Scientist: This site mixes strand backbone that can hydrogen-bond, greasy helical side chains, and charged groups already comfortable in water. How can one small protein satisfy all three? The target is a HicB family antitoxin from a type II toxin-antitoxin system of Yersinia intermedia.

Its sequence is: MLFSVGVKTPKKGTSAYGLIVPALSIDQSVYVSATGSQDEIAIVIRDVILLTLEKRLINPFFSVEDIKDAGFIVYSNNVEYSYCDAWLVIDVDLSAFEGKQHRISIALPDCLLTRIDYVVQNNNVVYRDRSHFFAKAAQHELSHYHADFPLAVR

The starting 70-residue minibinder is: MKTKYFVLVRYKDGTSEEYILDEDELFEFLEELAGEPVKVIDAESLANVIKDPNIFYIFVMELSPDELNN

The two are predicted to dock like this:
Amino acid sequence: MLFSVGVKTPKKGTSAYGLIVPALSIDQSVYVSATGSQDEIAIVIRDVILLTLEKRLINPFFSVEDIKDAGFIVYSNNVEYSYCDAWLVIDVDLSAFEGKQHRISIALPDCLLTRIDYVVQNNNVVYRDRSHFFAKAAQHELSHYHADFPLAVR
Amino acid sequence: MKTKYFVLVRYKDGTSEEYILDEDELFEFLEELAGEPVKVIDAESLANVIKDPNIFYIFVMELSPDELNN
């Protein structure tokens, strides 16, 4: 997967870079400070991305397929990252964090399936396809496995 | 509820130290490393934190409650 990385270069007699990966910092802050050459910074970025994902995968709602990178042109024009002096793009192999996919057949009422397909088609940024919708729905239901979940409507 | 952070210090010899800190502890930790007050925790402030030449990188990640249970 390609990740955009914002870089704050060292200044004022310091030797450390500040690094941010916006795709991983949307809901939970991730910050990195690193020393070294430009080649060594690439090692740090790969380490940090893998460390972040390792921790995120403890959460049963987290899926690697939900990570979206808007591209460094978008991020570099965002005022939140205006302190970044440079941007780079790095390709990181996430195959170790992708679970094995199994094909299953399920039977659903026709009207429910029609409603699901409508939602997927009209929200394709959130739901890539039917399978992705079901995976998200299953993860959400698993978090409420204990019967203490309130479905209270005011 | 106080926000918790996972903090990893990686040294150039490949060893590391890990901490789980709240926000106040994180500020104290970063101020000790920088040798000066740290007013904001962001990538810009972290660019100035490393004074020890043996440190390769410092990684700071906000933890959710689910991530804390392991």

Colleague: All structures and binding effects here are computed by a model, not measured. Each trial mutates the incumbent, the best binder so far, and replaces it only by improving on it.

Scientist: What does M61Y/S64Q do?

Colleague: It is predicted to be harmless, with no gain. Tyr61, on the binder's third strand, keeps methionine's contacts with target Val30, Thr52, Lys55 and Arg56 and adds a hydrogen bond to target Gln28, which Gln64 also touches. Packing lost elsewhere may offset this.

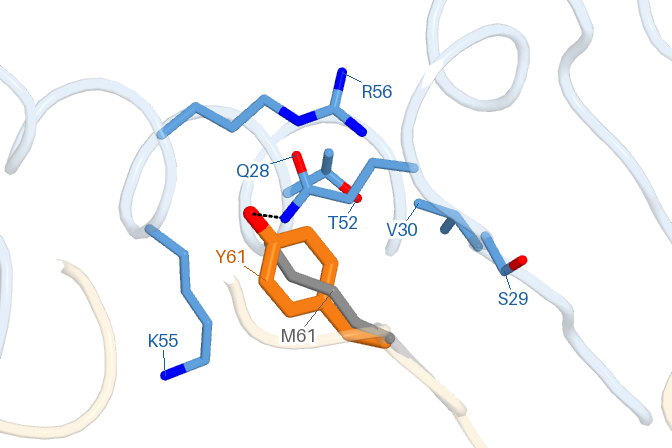
M61Y near target Gln28, Val30, Thr52, Lys55 and Arg56, with the old side chain gray, the new one orange and target residues blue. Here and below, any dashes link polar atoms that lie close in one sampled model; only those that persist from model to model count as bonds in the text.

Scientist: And F6M/I58V?

Colleague: The modelled interaction holds steady. Met6 lies against target Lys55 as phenylalanine does. Val58 keeps the backbone pairing with target Ser33, which needs no particular side chain.

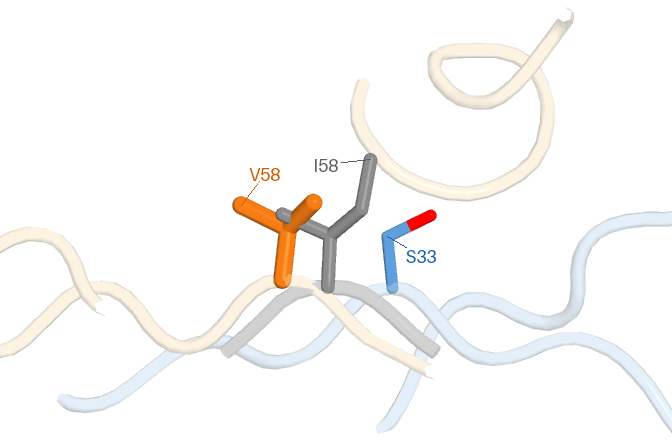
I58V beside target Ser33.

Scientist: What about D42N/D66E?

Colleague: The modelled interaction gets stronger, making this the incumbent. In a binder loop, Asn42 settles against target Tyr31, which aspartate only grazes, while Glu66 retains the contact with target Asn59. A neutral amide may sit more comfortably by that ring, but neither mutation is tested alone.

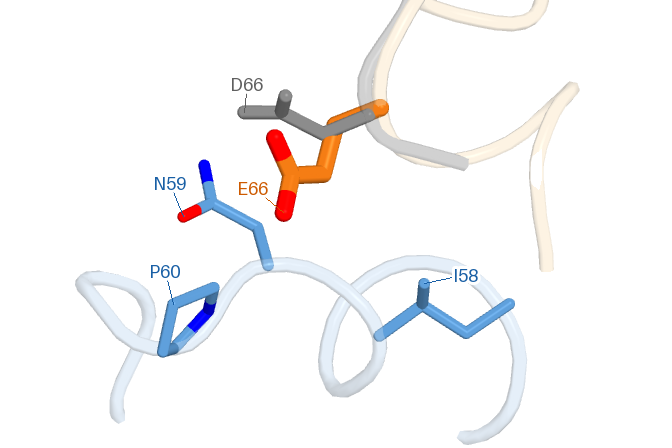
D66E with target Ile58, Asn59 and Pro60.

Scientist: From there, E66Q/E67W?

Colleague: That is predicted to be harmful. Glu67, in the binder's last helix, forms a salt bridge with target Arg56 and a hydrogen bond with target Gln28. Tryptophan abandons both for target Ile58 and Asn59. Gln66 gains a hydrogen bond to that asparagine, apparently too little compensation.

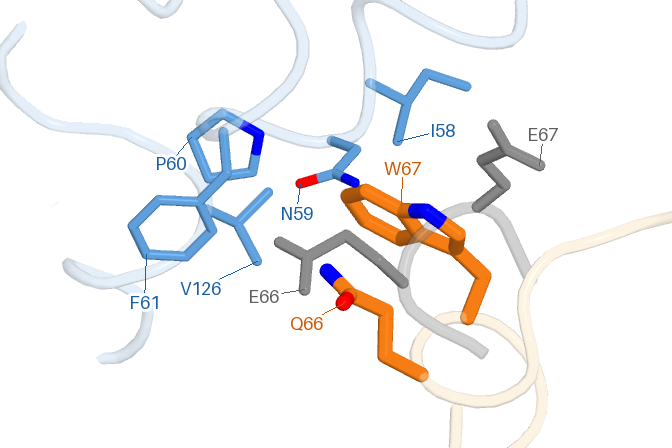
E66Q/E67W near target Ile58, Asn59, Pro60 and Phe61.

Scientist: How does I55A/V60K fare?

Colleague: The modelled interaction gets much weaker. Both positions keep their backbone bonds, to target Thr35 and Tyr31 respectively, and Lys60 even bonds to target Ser29. However, binder Ile41 and Ile50 lose packing. Replacing two branched hydrophobic residues may loosen the binder's support for its strand.

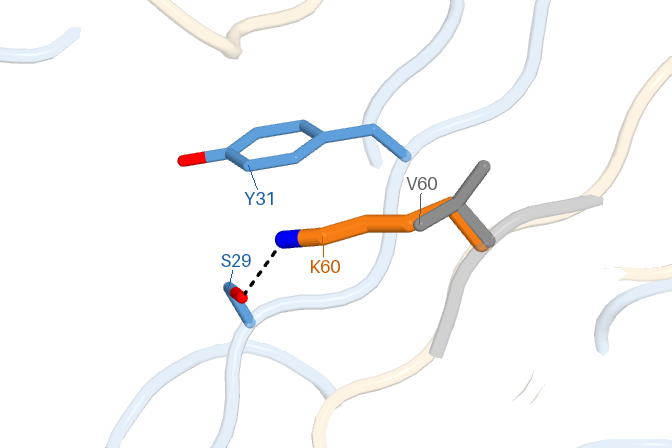
V60K with target Ser29 and Tyr31.

Scientist: What happens with E62Y/L63P?

Colleague: It is predicted to be very harmful. Glu62, on the third strand, makes a web of hydrogen bonds with target Gln28 and Ser29; tyrosine retains only the backbone pairing with the serine. Pro63 picks up the glutamine, but its ring may also constrain the adjoining loop.

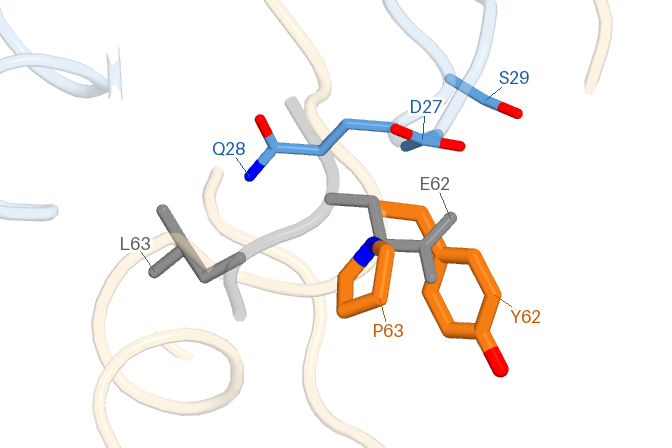
E62Y/L63P with target Asp27, Gln28 and Ser29.

Scientist: And N42M/F59W?

Colleague: The modelled interaction gets far weaker, and the binder adopts a different pose. Phe59 sits among target Val30, Val48, Leu51 and Thr52, whereas Trp59 ends up by target Val7, Tyr17 and Leu88. Met42 leaves target Tyr31 for Ile73. The larger ring may not fit the original patch.

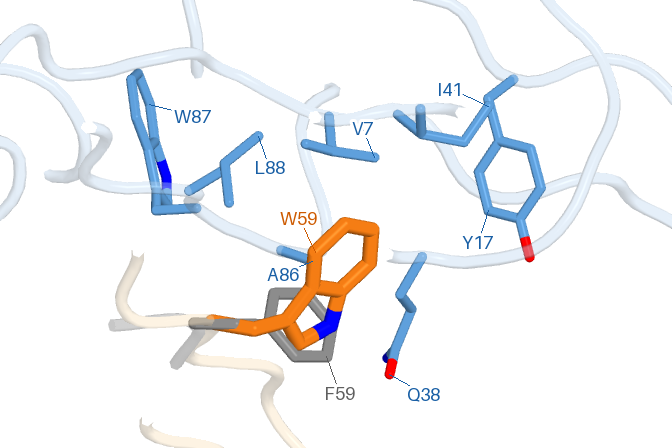
F59W near target Val7, Tyr17, Gln38, Ala86 and Leu88.

Scientist: What of Y57F/L63S?

Colleague: The prediction is that it's harmful. Without the hydroxyl, Phe57 still touches target Ala34, Val44 and Val48 but cannot hydrogen-bond to target Asp47. Ser63, like leucine, hardly meets the target. Binder Glu67 also loses its salt bridge, so the cause is uncertain.

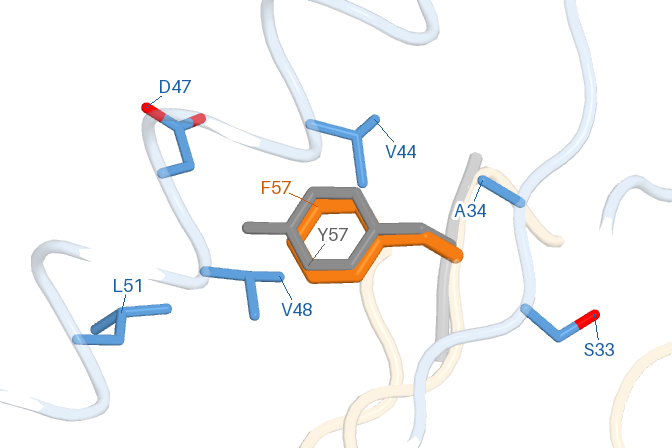
Y57F with target Ala34, Val44, Asp47 and Val48.

Scientist: How about L46V/E67A?

Colleague: The modelled interaction gets weaker. Val46, in the binder's second helix, preserves leucine's contacts with target Tyr31 and Ser33. Ala67 has no lasting contact, so losing the glutamate's salt bridge and hydrogen bond is the likelier cause.

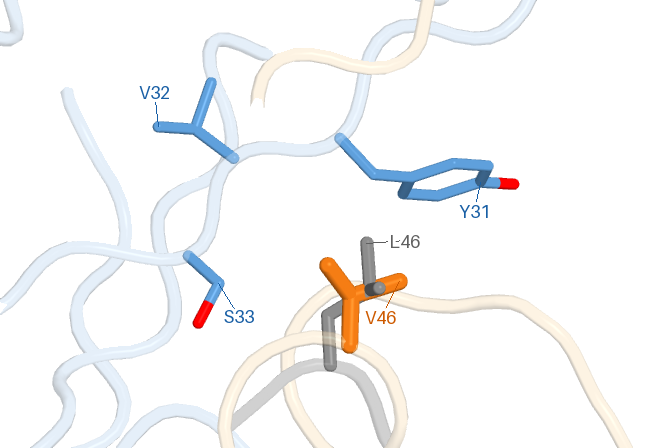
L46V with target Tyr31, Val32 and Ser33.

Scientist: What does E18T/F59L bring?

Colleague: It is predicted to be harmless, though no improvement. Binder position 18 makes no steady contact either way. Leu59 keeps only target Leu51 from phenylalanine's patch, while binder Leu46 gains target Val32. The aromatic ring appears dispensable.

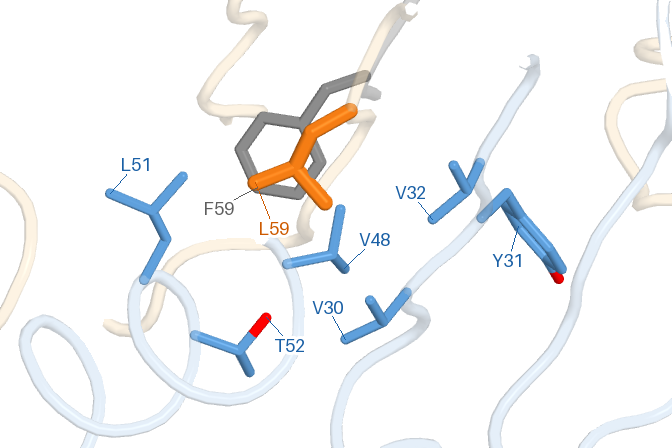
F59L with target Val30, Val48, Leu51 and Thr52.

Scientist: And Y57I/F59L?

Colleague: This is predicted to be helpful, and becomes the incumbent. Ile57 packs against only target Val44, giving up tyrosine's bond to target Asp47, and Leu59 merely brushes its patch. Binder Leu46 gains target Val32, and Asn42 moves to target Tyr83. Smaller side chains may let the strand seat better. The previous trial points toward Ile57, though the two could act together.

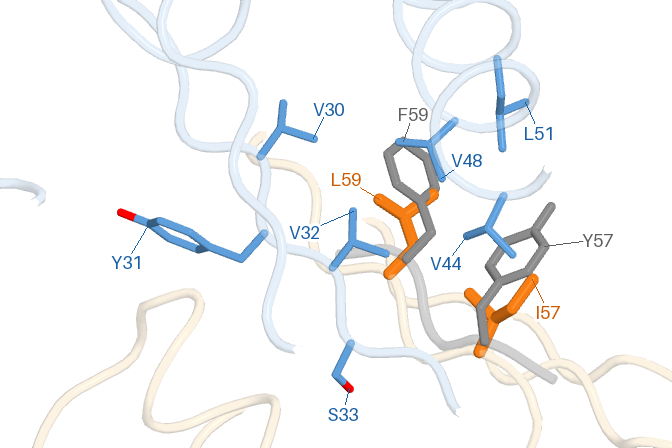
Y57I/F59L with target Val30, Val44, Val48 and Leu51.

Scientist: On that background, A47V/E67Q?

Colleague: The modelled interaction gets weaker. Val47 extends alanine's contact with target Ala16 to Lys8 and Tyr17. Gln67 still bonds to target Gln28 but, being neutral, forms no salt bridge with target Arg56. That suggests charge matters here.

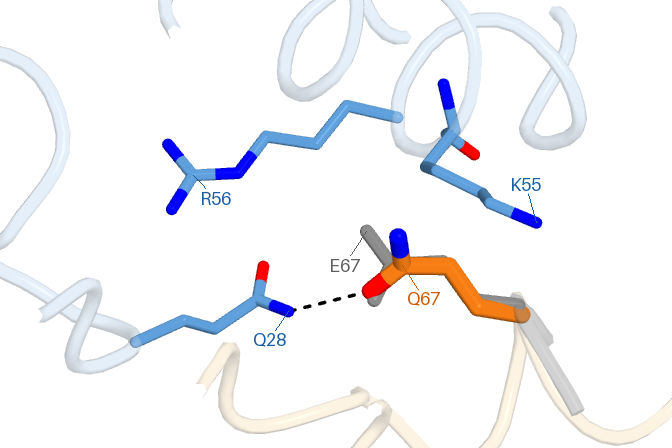
E67Q with target Gln28, Lys55 and Arg56.

Scientist: What about E44D/V60K?

Colleague: It is predicted to be severely harmful, and the pose shifts. The shorter Asp44 keeps target Tyr83 but loses Lys8. Lys60 pairs with target Ser29 instead of Tyr31, so the strand slips two residues out of register. Both trials with this lysine fare badly, which casts suspicion on it.

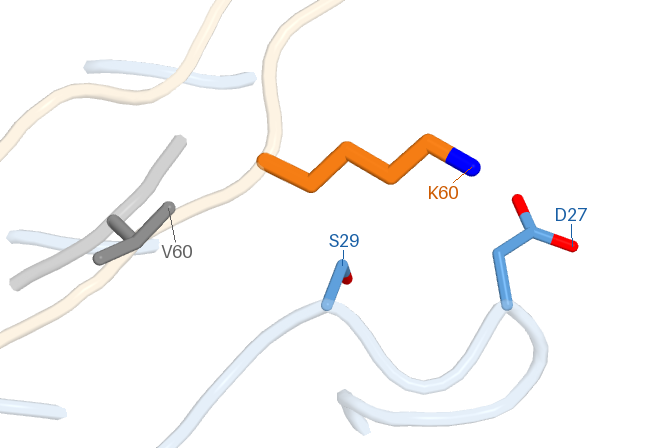
V60K with target Asp27 and Ser29.

Scientist: And E44M/F56L?

Colleague: A harmful change, by the prediction. Met44 still touches target Lys8 and Tyr83, but offers the lysine no opposite charge. Leu56 keeps its backbone pairing with target Thr35 while losing phenylalanine's packing against target Thr35 and Val44. Either loss could matter.

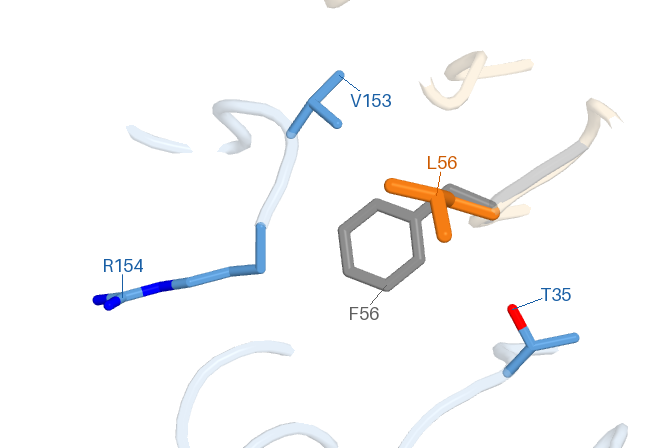
F56L with target Thr35, Val153 and Arg154.

Scientist: How does N48V/E62D do?

Colleague: The modelled interaction gets much weaker. Binder Val48 loses only a glancing contact with target Lys11. Asp62 keeps the bonds to target Gln28 and Ser29, but its backbone releases target Arg56, as does neighbouring binder Met61. These modest changes don't fully explain the drop.

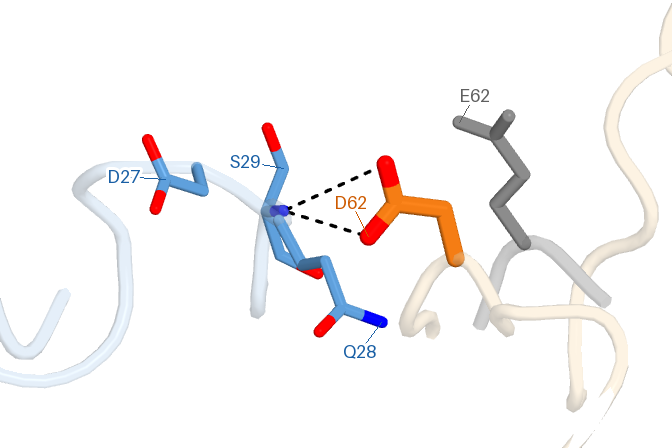
E62D with target Asp27, Gln28 and Ser29.

Scientist: What follows from E62R/E67D?

Colleague: It is predicted to be very harmful. Arg62 retains the backbone pairing with target Ser29 but sheds glutamate's other hydrogen bonds. Asp67 holds target Gln28 yet loses the salt bridge to target Arg56, suggesting that reach matters as well as charge.

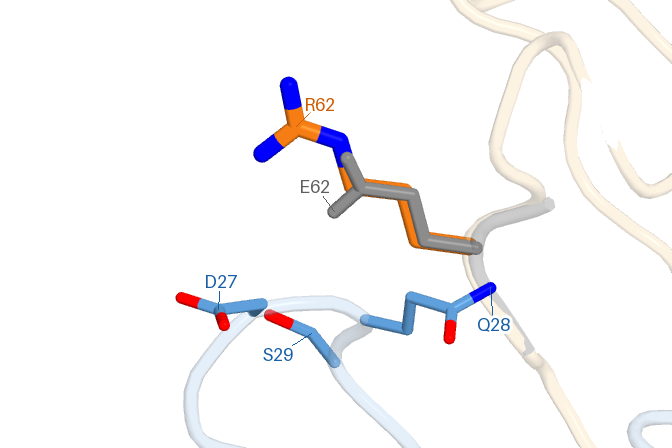
E62R with target Asp27, Gln28 and Ser29.

Scientist: And E44K/I57F?

Colleague: The modelled interaction gets weaker. Lys44 loses contact with target Lys8, plausibly through repulsion. Phe57 adds target Ala34, Val48 and Leu51 to isoleucine's Val44 contact, while binder Met61 loses that leucine. Broader packing doesn't rescue this pair.

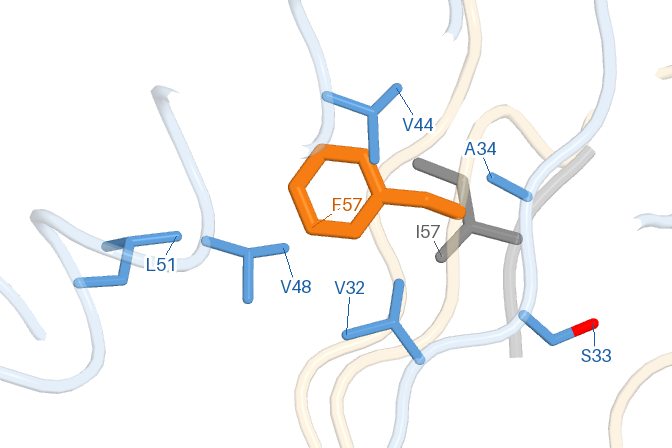
I57F with target Ala34, Val44, Val48 and Leu51.

Scientist: What about I58R/L63F?

Colleague: The predicted effect is strongly harmful. Arg58 keeps the backbone pairing with target Ser33 and adds a hydrogen bond, while Phe63 only skims target Gln28. Binder Ile50 and Met61 lose packing. Since valine is tolerated at 58, a long charged side chain may be what unsettles the strand.

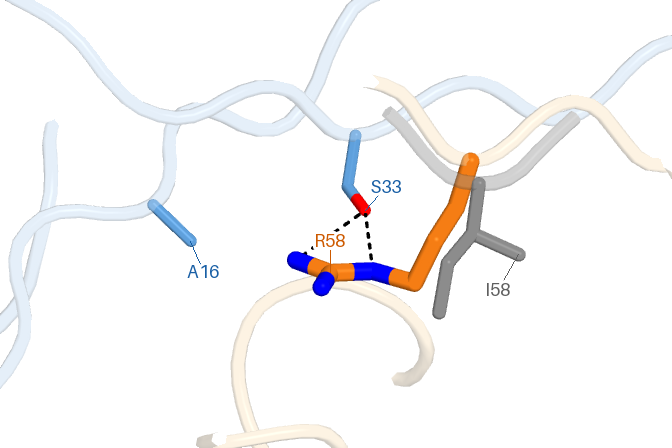
I58R with target Ala16 and Ser33.

Scientist: And L46F/E62A?

Colleague: The modelled interaction gets far weaker. Phe46 covers target Tyr31, Val32 and Ser33 as leucine does, but loses the backbone bond to the serine. Ala62 keeps its backbone pairing, yet loses the side-chain bond to target Ser29 and the backbone bond to target Arg56. Both mutations may contribute.

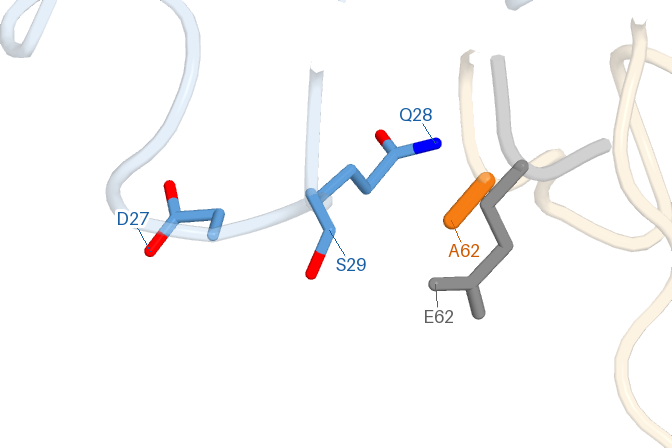
E62A with target Asp27, Gln28 and Ser29.

Scientist: Which design comes out best overall?

Colleague: The one carrying D42N/D66E and Y57I/F59L. Its modelled interaction is far stronger than the starting binder's, and its interface is confidently predicted.

Its sequence is: MKTKYFVLVRYKDGTSEEYILDEDELFEFLEELAGEPVKVINAESLANVIKDPNIFIILVMELSPEELNN

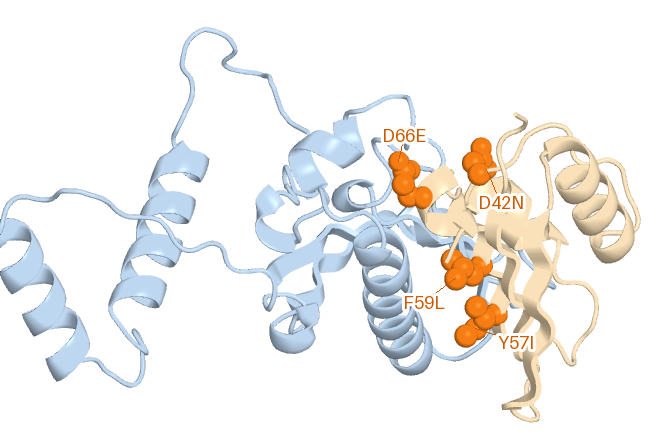
The final complex, with the target pale blue, the binder pale orange and side chains that differ from the start as orange spheres.

Scientist: So what does this target want from a binder?

Colleague: The predictions favor a strand held in register, with binder Phe56, Ile58, Val60 and Glu62 pairing with target Thr35, Ser33, Tyr31 and Ser29. They favor phenylalanine at 56, branched hydrophobic residues at 58 and 60, and aliphatic Ile57 and Leu59 facing the target's helix, with Met61 packing alongside.

Around that strand, binder Leu46 and Ile50 cover target residues 31 to 35, and the Asn42/Glu66 pair is preferred to two aspartates. Glutamate is favored at 62 for hydrogen bonding, at 67 for target Arg56, and at 44 beside target Lys8.

The predictions argue against positive charge at 58 or 60, tryptophan at 59, and shortening, neutralizing or reversing the glutamates at 44, 62 and 67. Because the mutations come in pairs, each single-position preference remains an inference.